# Designing a minibinder against TsaE

The target is the bacterial tRNA threonylcarbamoyladenosine biosynthesis protein TsaE.

Target sequence: MEKIIQTLAELEAEAADFVRSLMPGERATLVTLAGELGAGKTAFTKAVAKAFGVEETVNSPTFVLEKIYMLPVVSVFKRFVHIDAYRLETGSDLAALGFDELLQDPGNLIMLEWPERVVDALPEPSARISLIVNDDGSRTVSYTYAE

Starting binder sequence: RLLRRERLNDYARAEIYEDEDDDKLTYRIVFDREKLREYVEENPDESPRQVRLKVFARFLRRFRREIERAGAKYRVITLHDDGTLEIALYRRRR

A model of the two together, with the target as the first chain:
């Protein structure tokens, strides 16, 4: 499924619709987010955090590898986990951050940017999101769900 | 403010800090540069970065229950330019 996003408001509405569609399973809900630098991955992640009512700044990933936010009691998830793998090189790097333990908790929604850097450690994600910058400056958001 | 030091191995220690208003607890994994370099020279299959992350993984396993009991609302793991790894636990009072 694909959607074309032209404005920040459209991005925020799309992120809200996406998270409302998610249901916890027996393990953590893993969502990977792929795209080139500047494609809007961080903006989409901020929009997801905003949809959960998280007021904290979603920072540039220059030094931050992982952020875990406790979510409001009304949320179907207990924690939103943001991982930026841009500075990681292998799946063992991801394991060093406690990824295996995070995956075992069904209360976690994990959004992982730059999945291609750690593909050797990733189980099949619940959803894969791809962001592409179009020639006119709009974004195409593509979704692939696990069967 | 430094609360504790915990030796992790011959070339690394954890330093635990509490910020002035008690809403942030920080664990900083600090490396002895010379001893780390000696270890890496003796173990050429591992890069300094891989070694630092391996030590961090052991730290997380050792301190897991303590970190969980801290009850943090937010947890942030940071890799600094100097190679220091840090986990900051932000505790909010009701």
């Amino acid at each position: 499924m694909e959607k074309i996003i032209q404005t920040l408001a459209e991005l925020e509405a799309e992120a809200a619709d996406f998270v409302r569609s998610l249901m916890p399973g027996e393990r953590a809900t893993l969502v990977t987010l792929a795209g080139e630098l500047g494609a809007g991955k961080t903006a989409f992640t901020k929009a997801v955090a905003k949809a959960f009512g998280v007021e904290e700044t979603v920072n540039s990933p220059t030094f931050v590898l992982e952020k875990i936010y406790m979510l409001p009691v009304v949320s179907v998830f207990k924690r939103f986990v943001h991982i930026d793998a841009y500075r990681l090189e292998t799946g063992s790097d991801l394991a060093a951050l406690g990824f295996d333990e995070l995956l075992q908790d069904p209360g976690n929604l994990i959004m992982l940017e730059w999945p291609e850097r750690v593909v050797d450690a990733l189980p099949e994600p619940s959803a894969r999101i791809s962001l592409i910058v179009n020639d006119d400056g709009s974004r195409t958001v593509s979704y692939t769900y696990a069967e | 403010r430094l609360l504790r030091r915990e030796r992790l191995n011959d070339y690394a220690r954890a330093e635990i800090y509490e910020d002035e208003d008690d809403d942030k607890l920080t664990y900083r994994i600090v490396f002895d540069r010379e001893k780390l370099r000696e270890y890496v020279e003796e173990n050429p299959d591992e890069s300094p970065r891989q070694v630092r992350l391996k030590v961090f993984a052991r730290f997380l396993r050792r301190f897991r229950r303590e970190i969980e009991r801290a009850g943090a609302k937010y947890r942030v793991i940071t890799l600094h330019d100097d190679g220091t790894l840090e986990i900051a636990l932000y505790r909010r009072r009701r």

All structures and outcomes here come from computation, and none from experiment.

## Step 1: A57N/L79F

Binder Ala57, in helix 2, packs against target Ala96. Binder Leu79, in strand 4, makes a backbone hydrogen bond with target Phe63 and rests against target Leu65.

With both replacements, predicted binding weakens relative to the starting design, which remains the best design so far. Phe79 keeps the leucine's contacts, and Asn57 adds a hydrogen bond to the backbone of target Ala96. The contacts do not explain the decline, and neither replacement can be singled out.

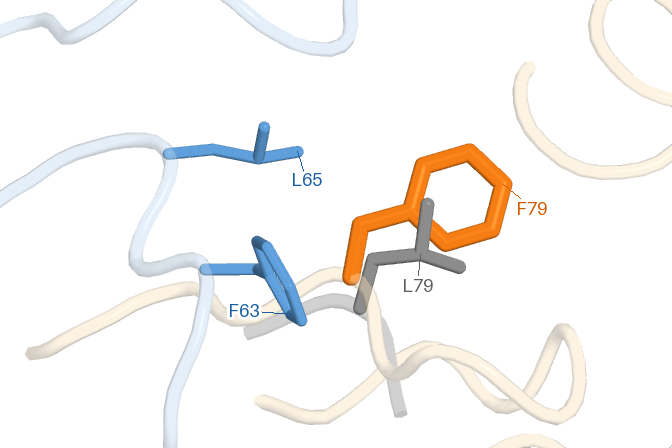
L79F beside target Phe63 and Leu65, with the old side chain in gray, the new one in orange and target residues in blue. The close-ups each come from a single predicted structure, whose polar contacts are dashed; the text goes by what most predictions agree on, which may be fewer bonds.

## Step 2: R49I/F56Y/R92K

Binder Arg49, in helix 2, forms salt bridges with target Glu89 and Asp93, packs on Glu89 and hydrogen-bonds to the backbone of target Arg87. Binder Phe56 grazes target Ala96 and Leu97, while binder Arg92, in a loop, has no lasting contact.

This variant is predicted to bind worse than the best design so far. Ile49 retains only the packing on Glu89, Tyr56 brushes only Ala96, and Lys92 stays out of contact. Binder Ile77 and Asp81 also lose packing on target Leu97 and Phe63, respectively. Isoleucine may be too short to stand in for arginine, though the causes are not separated here.

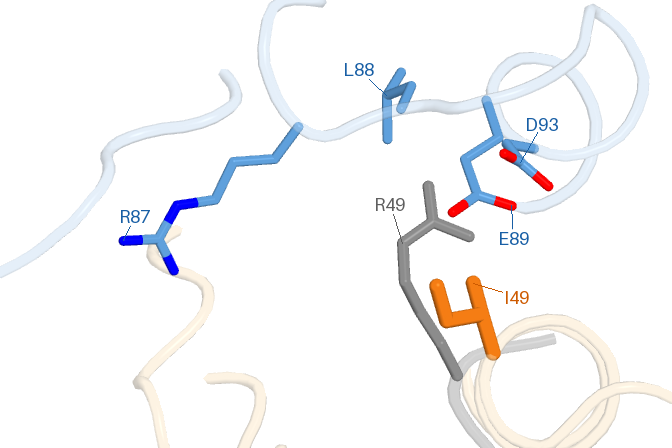
R49I with target Arg87, Leu88, Glu89 and Asp93.

## Step 3: R49E/L60M

Binder Arg49, with its salt bridges to target Glu89 and Asp93, is replaced together with Leu60, a helix 2 residue that packs on target Leu97.

Predicted binding trails that of the best design so far. Glu49 puts a negative charge near Glu89, and Met60 leaves Leu97, only skimming target Ala96. Binder Arg64 gains packing on target Glu101, while binder Asp81 loses target Phe63. Charge repulsion and lost hydrophobic contact are both plausible causes.

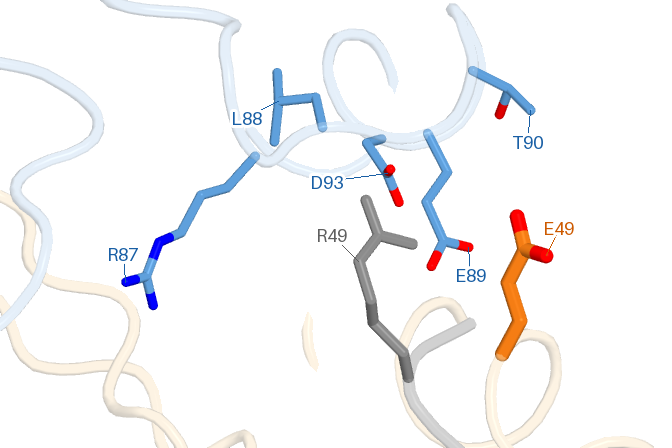
R49E with target Arg87, Glu89, Thr90 and Asp93.

## Step 4: Y74E/R75I

Both positions lie in binder strand 4, which pairs with a target strand. Tyr74 packs on target Tyr69. Arg75 forms a salt bridge with target Glu66, and both packs on target Ile68 and shares a backbone hydrogen bond with it.

The modeled complex suggests that the pair tightens binding, and this becomes the best design so far. Glu74 still packs on Tyr69, while Ile75 keeps only the backbone bond. The contacts alone do not explain the gain. Isoleucine's β-branched side chain may stabilize the strand, and glutamate may suit the nearby target Lys67.

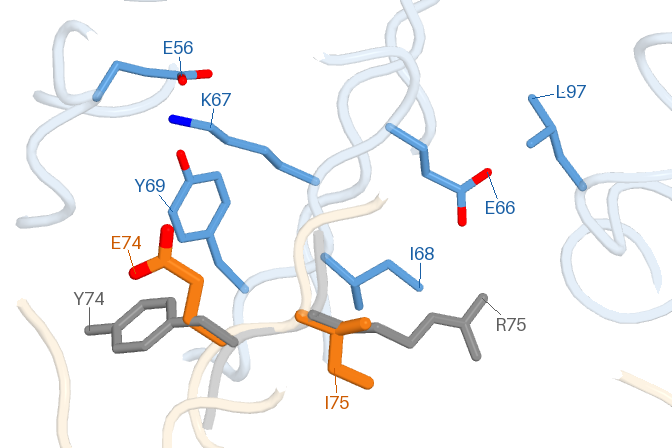
Y74E/R75I with target Glu66, Lys67, Ile68 and Tyr69.

## Step 5: Q50L/A57R/R94E

In binder helix 2, Gln50 has no lasting contact and Ala57 packs on target Ala96. The binder's terminal Arg94 hydrogen-bonds to target Thr57 but lies near the like-charged target Lys67.

The prediction is for weaker binding than the best design so far. Arg57 keeps Ala96 and adds a hydrogen bond to the target's Ala95 backbone, packing on its Gly98 and a salt bridge with its Glu101. Leu50 makes only glancing contacts, and Glu94 none that last. Among other shifts, binder Leu60 loses target Leu97 and binder Arg93 loses its bond to target Met70. A bulky residue at 57 may unsettle the helix, offsetting its own new contacts.

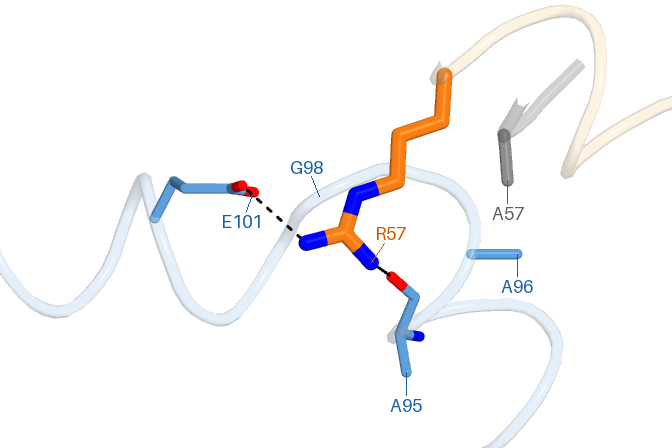
A57R with target Ala95, Ala96, Gly98 and Glu101.

## Step 6: L79F

This replacement now comes alone. Binder Leu79 pairs through its backbone with target Phe63 and packs on target Leu65.

Computed binding is about equal to that of the best design so far, so Leu79 stays. Phe79 preserves both contacts and adds a backbone hydrogen bond to target Arg87, while binder Phe56 loses packing on target Leu97. The position appears to accept either hydrophobic side chain. That points toward A57N as the cost in step 1, although the background has since changed.

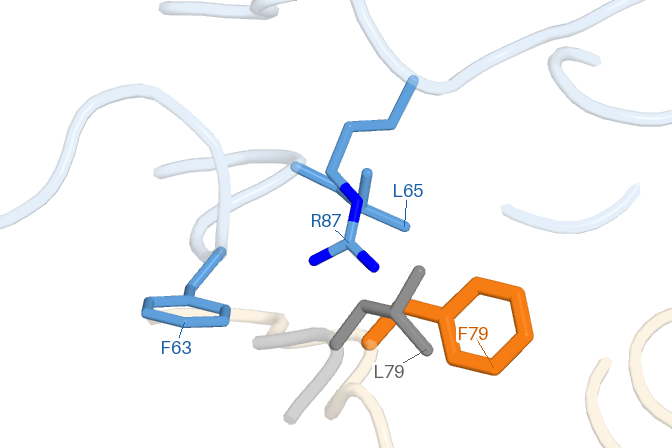
L79F with target Phe63, Leu65 and Arg87.

## Step 7: I75Y/V76F

In binder strand 4, Ile75 makes a backbone bond with target Ile68, and Val76 packs against target Val64 and Lys67.

In the prediction, this variant falls behind the best design so far. Tyr75 adds packing on Ile68, and Phe76 extends to target Thr57 and Tyr69. Binder Arg64 also gains contacts, but binder Leu79 loses its backbone bond with target Phe63, and binder Phe56 loses target Leu97. Two adjacent rings may distort the strand pairing more than their extra packing is worth.

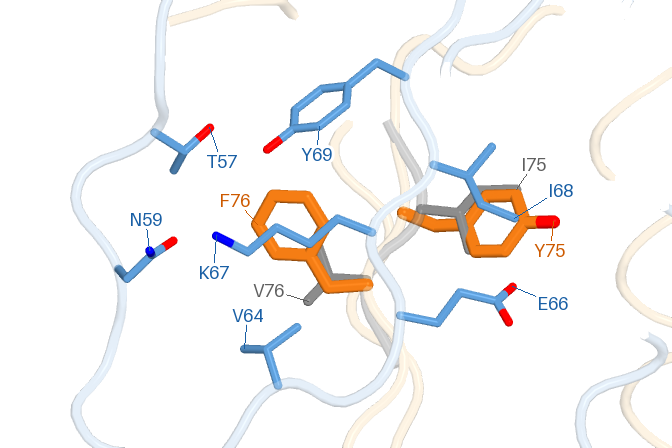
I75Y/V76F with target Thr57, Val64, Lys67, Ile68 and Tyr69.

## Step 8: R49Y

Binder Arg49 packs on target Glu89 and forms salt bridges with it and with target Asp93.

The model suggests little change in binding from the best design so far, and Arg49 is retained. Tyr49 packs on both acidic residues and hydrogen-bonds to Asp93. A positive charge therefore seems dispensable here if a large side chain supplies other contacts.

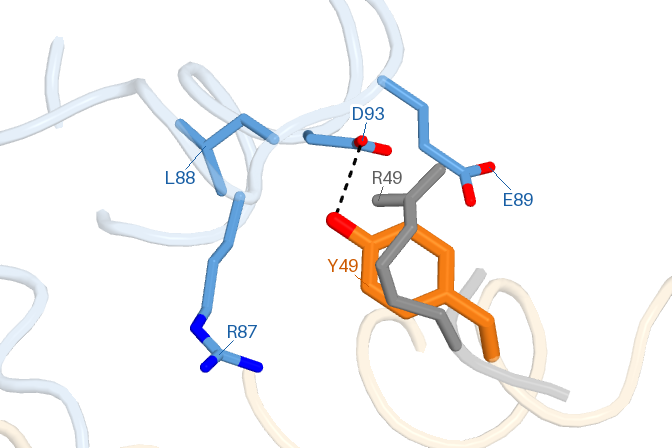
R49Y with target Arg87, Leu88, Glu89 and Asp93.

## Step 9: L53I/E74G/I75Q

Binder Leu53, in helix 2, packs on target Asp93 and Ala96. In binder strand 4, Glu74 rests on target Tyr69 and Ile75 pairs with target Ile68.

Predicted binding is weaker than for the best design so far. Ile53 loses Ala96 and Gly74 loses Tyr69, though Gln75 keeps the backbone bond. Binder Lys73 and Arg93 both lose their bonds to target Met70, and binder Leu60 leaves target Leu97. Glycine and glutamine may let this end of the strand fray, with poorer helix packing as another possible cost.

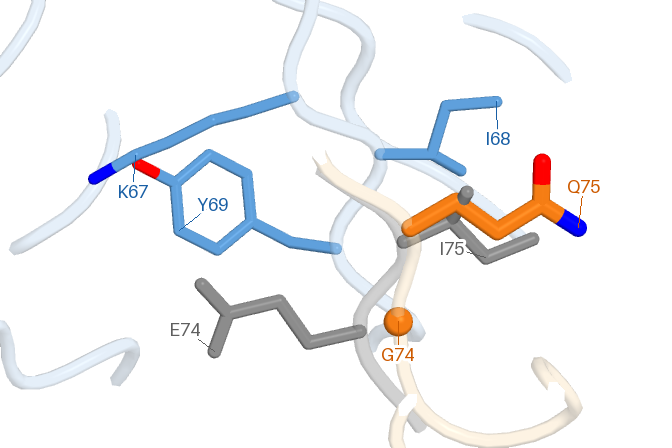
E74G/I75Q with target Lys67, Ile68 and Tyr69.

## Step 10: I77M/H80F

Binder Ile77, midway along strand 4, makes backbone bonds with target Leu65 and Glu66 and packs on Glu66. Binder His80 only brushes target Arg87.

This variant is expected to bind about as well as the best design so far and is not carried forward. Met77 keeps those contacts and adds packing on target Leu65 and Leu97, while Phe80 remains marginal. Binder Leu85 gains Leu97 too, but binder Ala57 loses target Ala96. The gains and losses may roughly cancel.

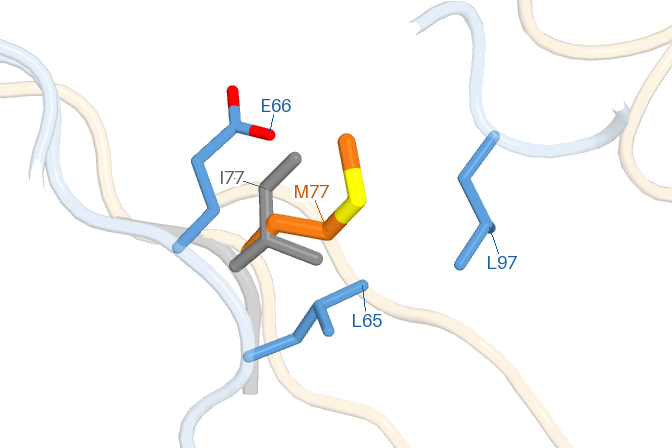
I77M with target Leu65, Glu66 and Leu97.

## Step 11: L60R

Binder Leu60, in helix 2, packs against target Leu97.

Predicted binding surpasses that of the best design so far, and Arg60 is carried forward. It still packs on Leu97, and adds a hydrogen bond to the backbone of target Ala96 and a salt bridge with target Glu101. Arginine's carbon chain probably does the leucine's job while its charged tip reaches polar partners. As the only replacement, it can be credited with the gain.

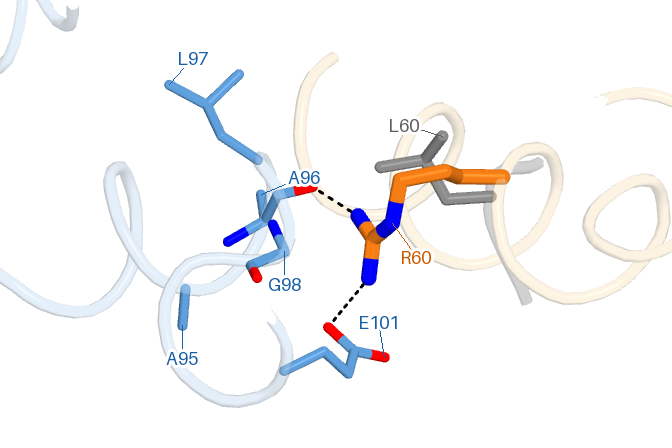
L60R with target Ala95, Ala96, Leu97, Gly98 and Glu101.

## Step 12: H80N

Binder His80, in strand 4, has no lasting target contact in the best design so far.

The modeled complex suggests essentially unchanged binding, so His80 stays. Asn80 only grazes target Thr62. This side chain seems to contribute little, which also fits the neutral result for the pair containing Phe80.

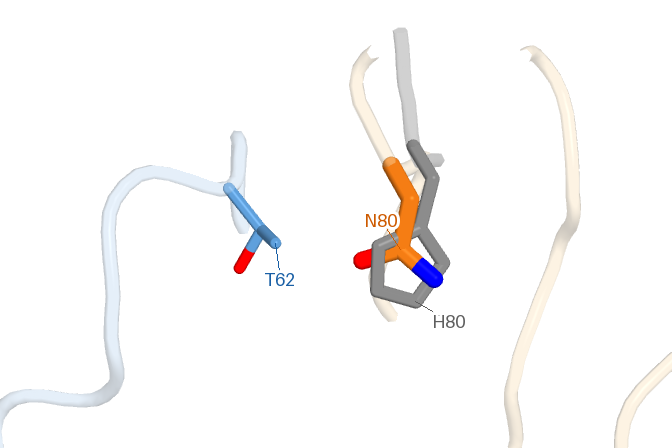
H80N with target Thr62.

## Step 13: K73M/I77K

In binder strand 4, Lys73 makes a backbone bond with target Met70. Ile77 makes backbone bonds with target Leu65 and Glu66, and packs on the latter.

Binding is predicted to weaken relative to the best design so far. Both new residues keep the backbone pairing, and Lys77 adds a salt bridge with Glu66 and a hydrogen bond to the backbone of target Leu97. Binder Arg49 and Arg60 gain contacts, while binder Ala57 loses target Ala96. Partly burying a charge near target Leu65 and Leu97 may cost more than the new bonds return, although K73M could contribute.

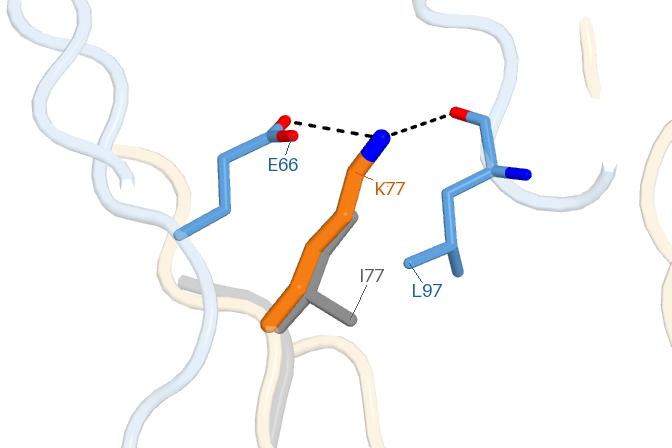
I77K with target Glu66 and Leu97.

## Step 14: R49F/A57G/T78G

In binder helix 2, Arg49 packs on target Glu89 and forms salt bridges with it and target Asp93, while Ala57 packs on target Ala96. Binder Thr78, in strand 4, lies against target Phe63.

This variant is predicted to bind better and becomes the best design so far. Phe49 packs on target Leu88 and Glu89, and both glycines touch the target only lightly. Binder Ser47 now hydrogen-bonds to Glu89, binder Glu74 forms a salt bridge with target Lys67, and target Leu65 packs against binder Ile77 instead of Leu79. Binder Arg93 loses its bond to target Met70. The ring may add useful hydrophobic contact while the glycines allow a closer fit, but their shares are unknown.

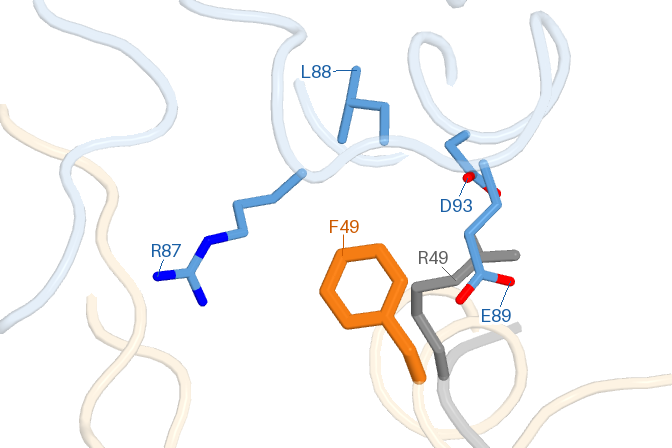
R49F with target Arg87, Leu88, Glu89 and Asp93.

## Step 15: D22Q/A88I

Neither binder Asp22, in a loop, nor binder Ala88, in strand 5, makes a lasting target contact.

Predicted binding resembles that of the best design so far, and the pair is not kept. Gln22 stays out of contact, while Ile88 packs on target Pro61. That peripheral contact appears to add little.

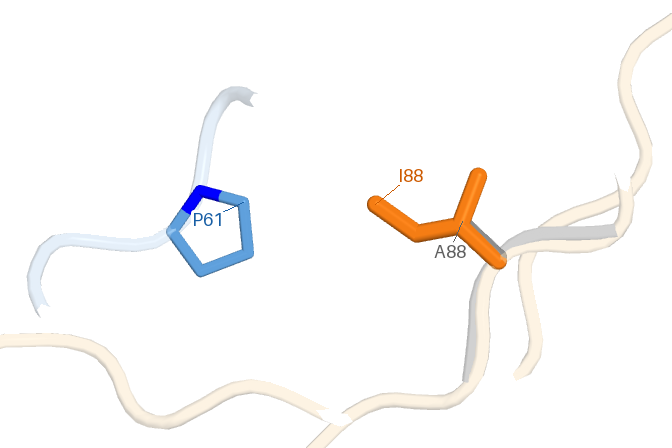
A88I with target Pro61.

## The final design

The best design overall comes from step 14 and carries R49F/A57G/L60R/Y74E/R75I/T78G. It is predicted to bind far better than the starting design, and its interface is modeled with confidence.

Final binder sequence: RLLRRERLNDYARAEIYEDEDDDKLTYRIVFDREKLREYVEENPDESPFQVRLKVFGRFRRRFRREIERAGAKEIVIGLHDDGTLEIALYRRRR

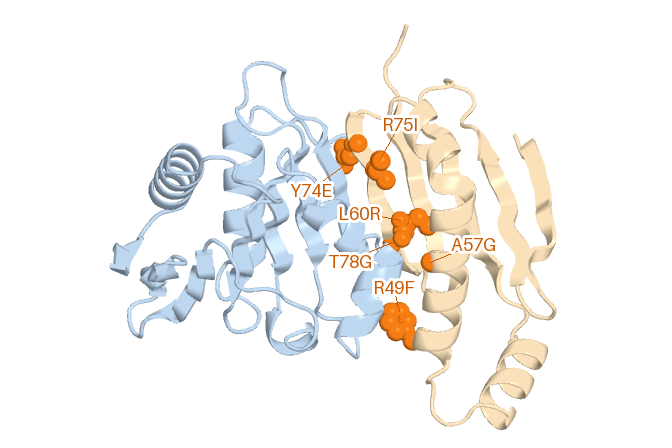
The whole final complex, with the target in pale blue, the binder in pale orange and the side chains that differ from the start as orange spheres.

## What TsaE wants from a binder

The predictions favor continuous backbone pairing between binder residues 73 to 79 and the target stretch from Thr62 to Met70. Along this binder strand, they favor Glu74 beside target Lys67 and Tyr69, with β-branched hydrophobic residues at 75 to 77. Methionine at 77 and phenylalanine at 79 appear tolerated, and Gly78 belongs to the best combination.

On binder helix 2, the clearest preference is for Arg60, which covers target Leu97 and reaches target Glu101. Binder Leu53 packs on target Asp93 and Ala96, and position 57 seems best kept small. Position 49 appears to suit a long or aromatic side chain against target Glu89, with phenylalanine also reaching target Leu88.

The predictions argue against an acid at binder position 49, larger side chains at 57, glycine at 74, paired rings at 75 and 76, and lysine at 77. Each warning is tentative, because these replacements all came with others. Added contacts often bring no predicted gain, especially when the strand pairing or helix packing slips elsewhere.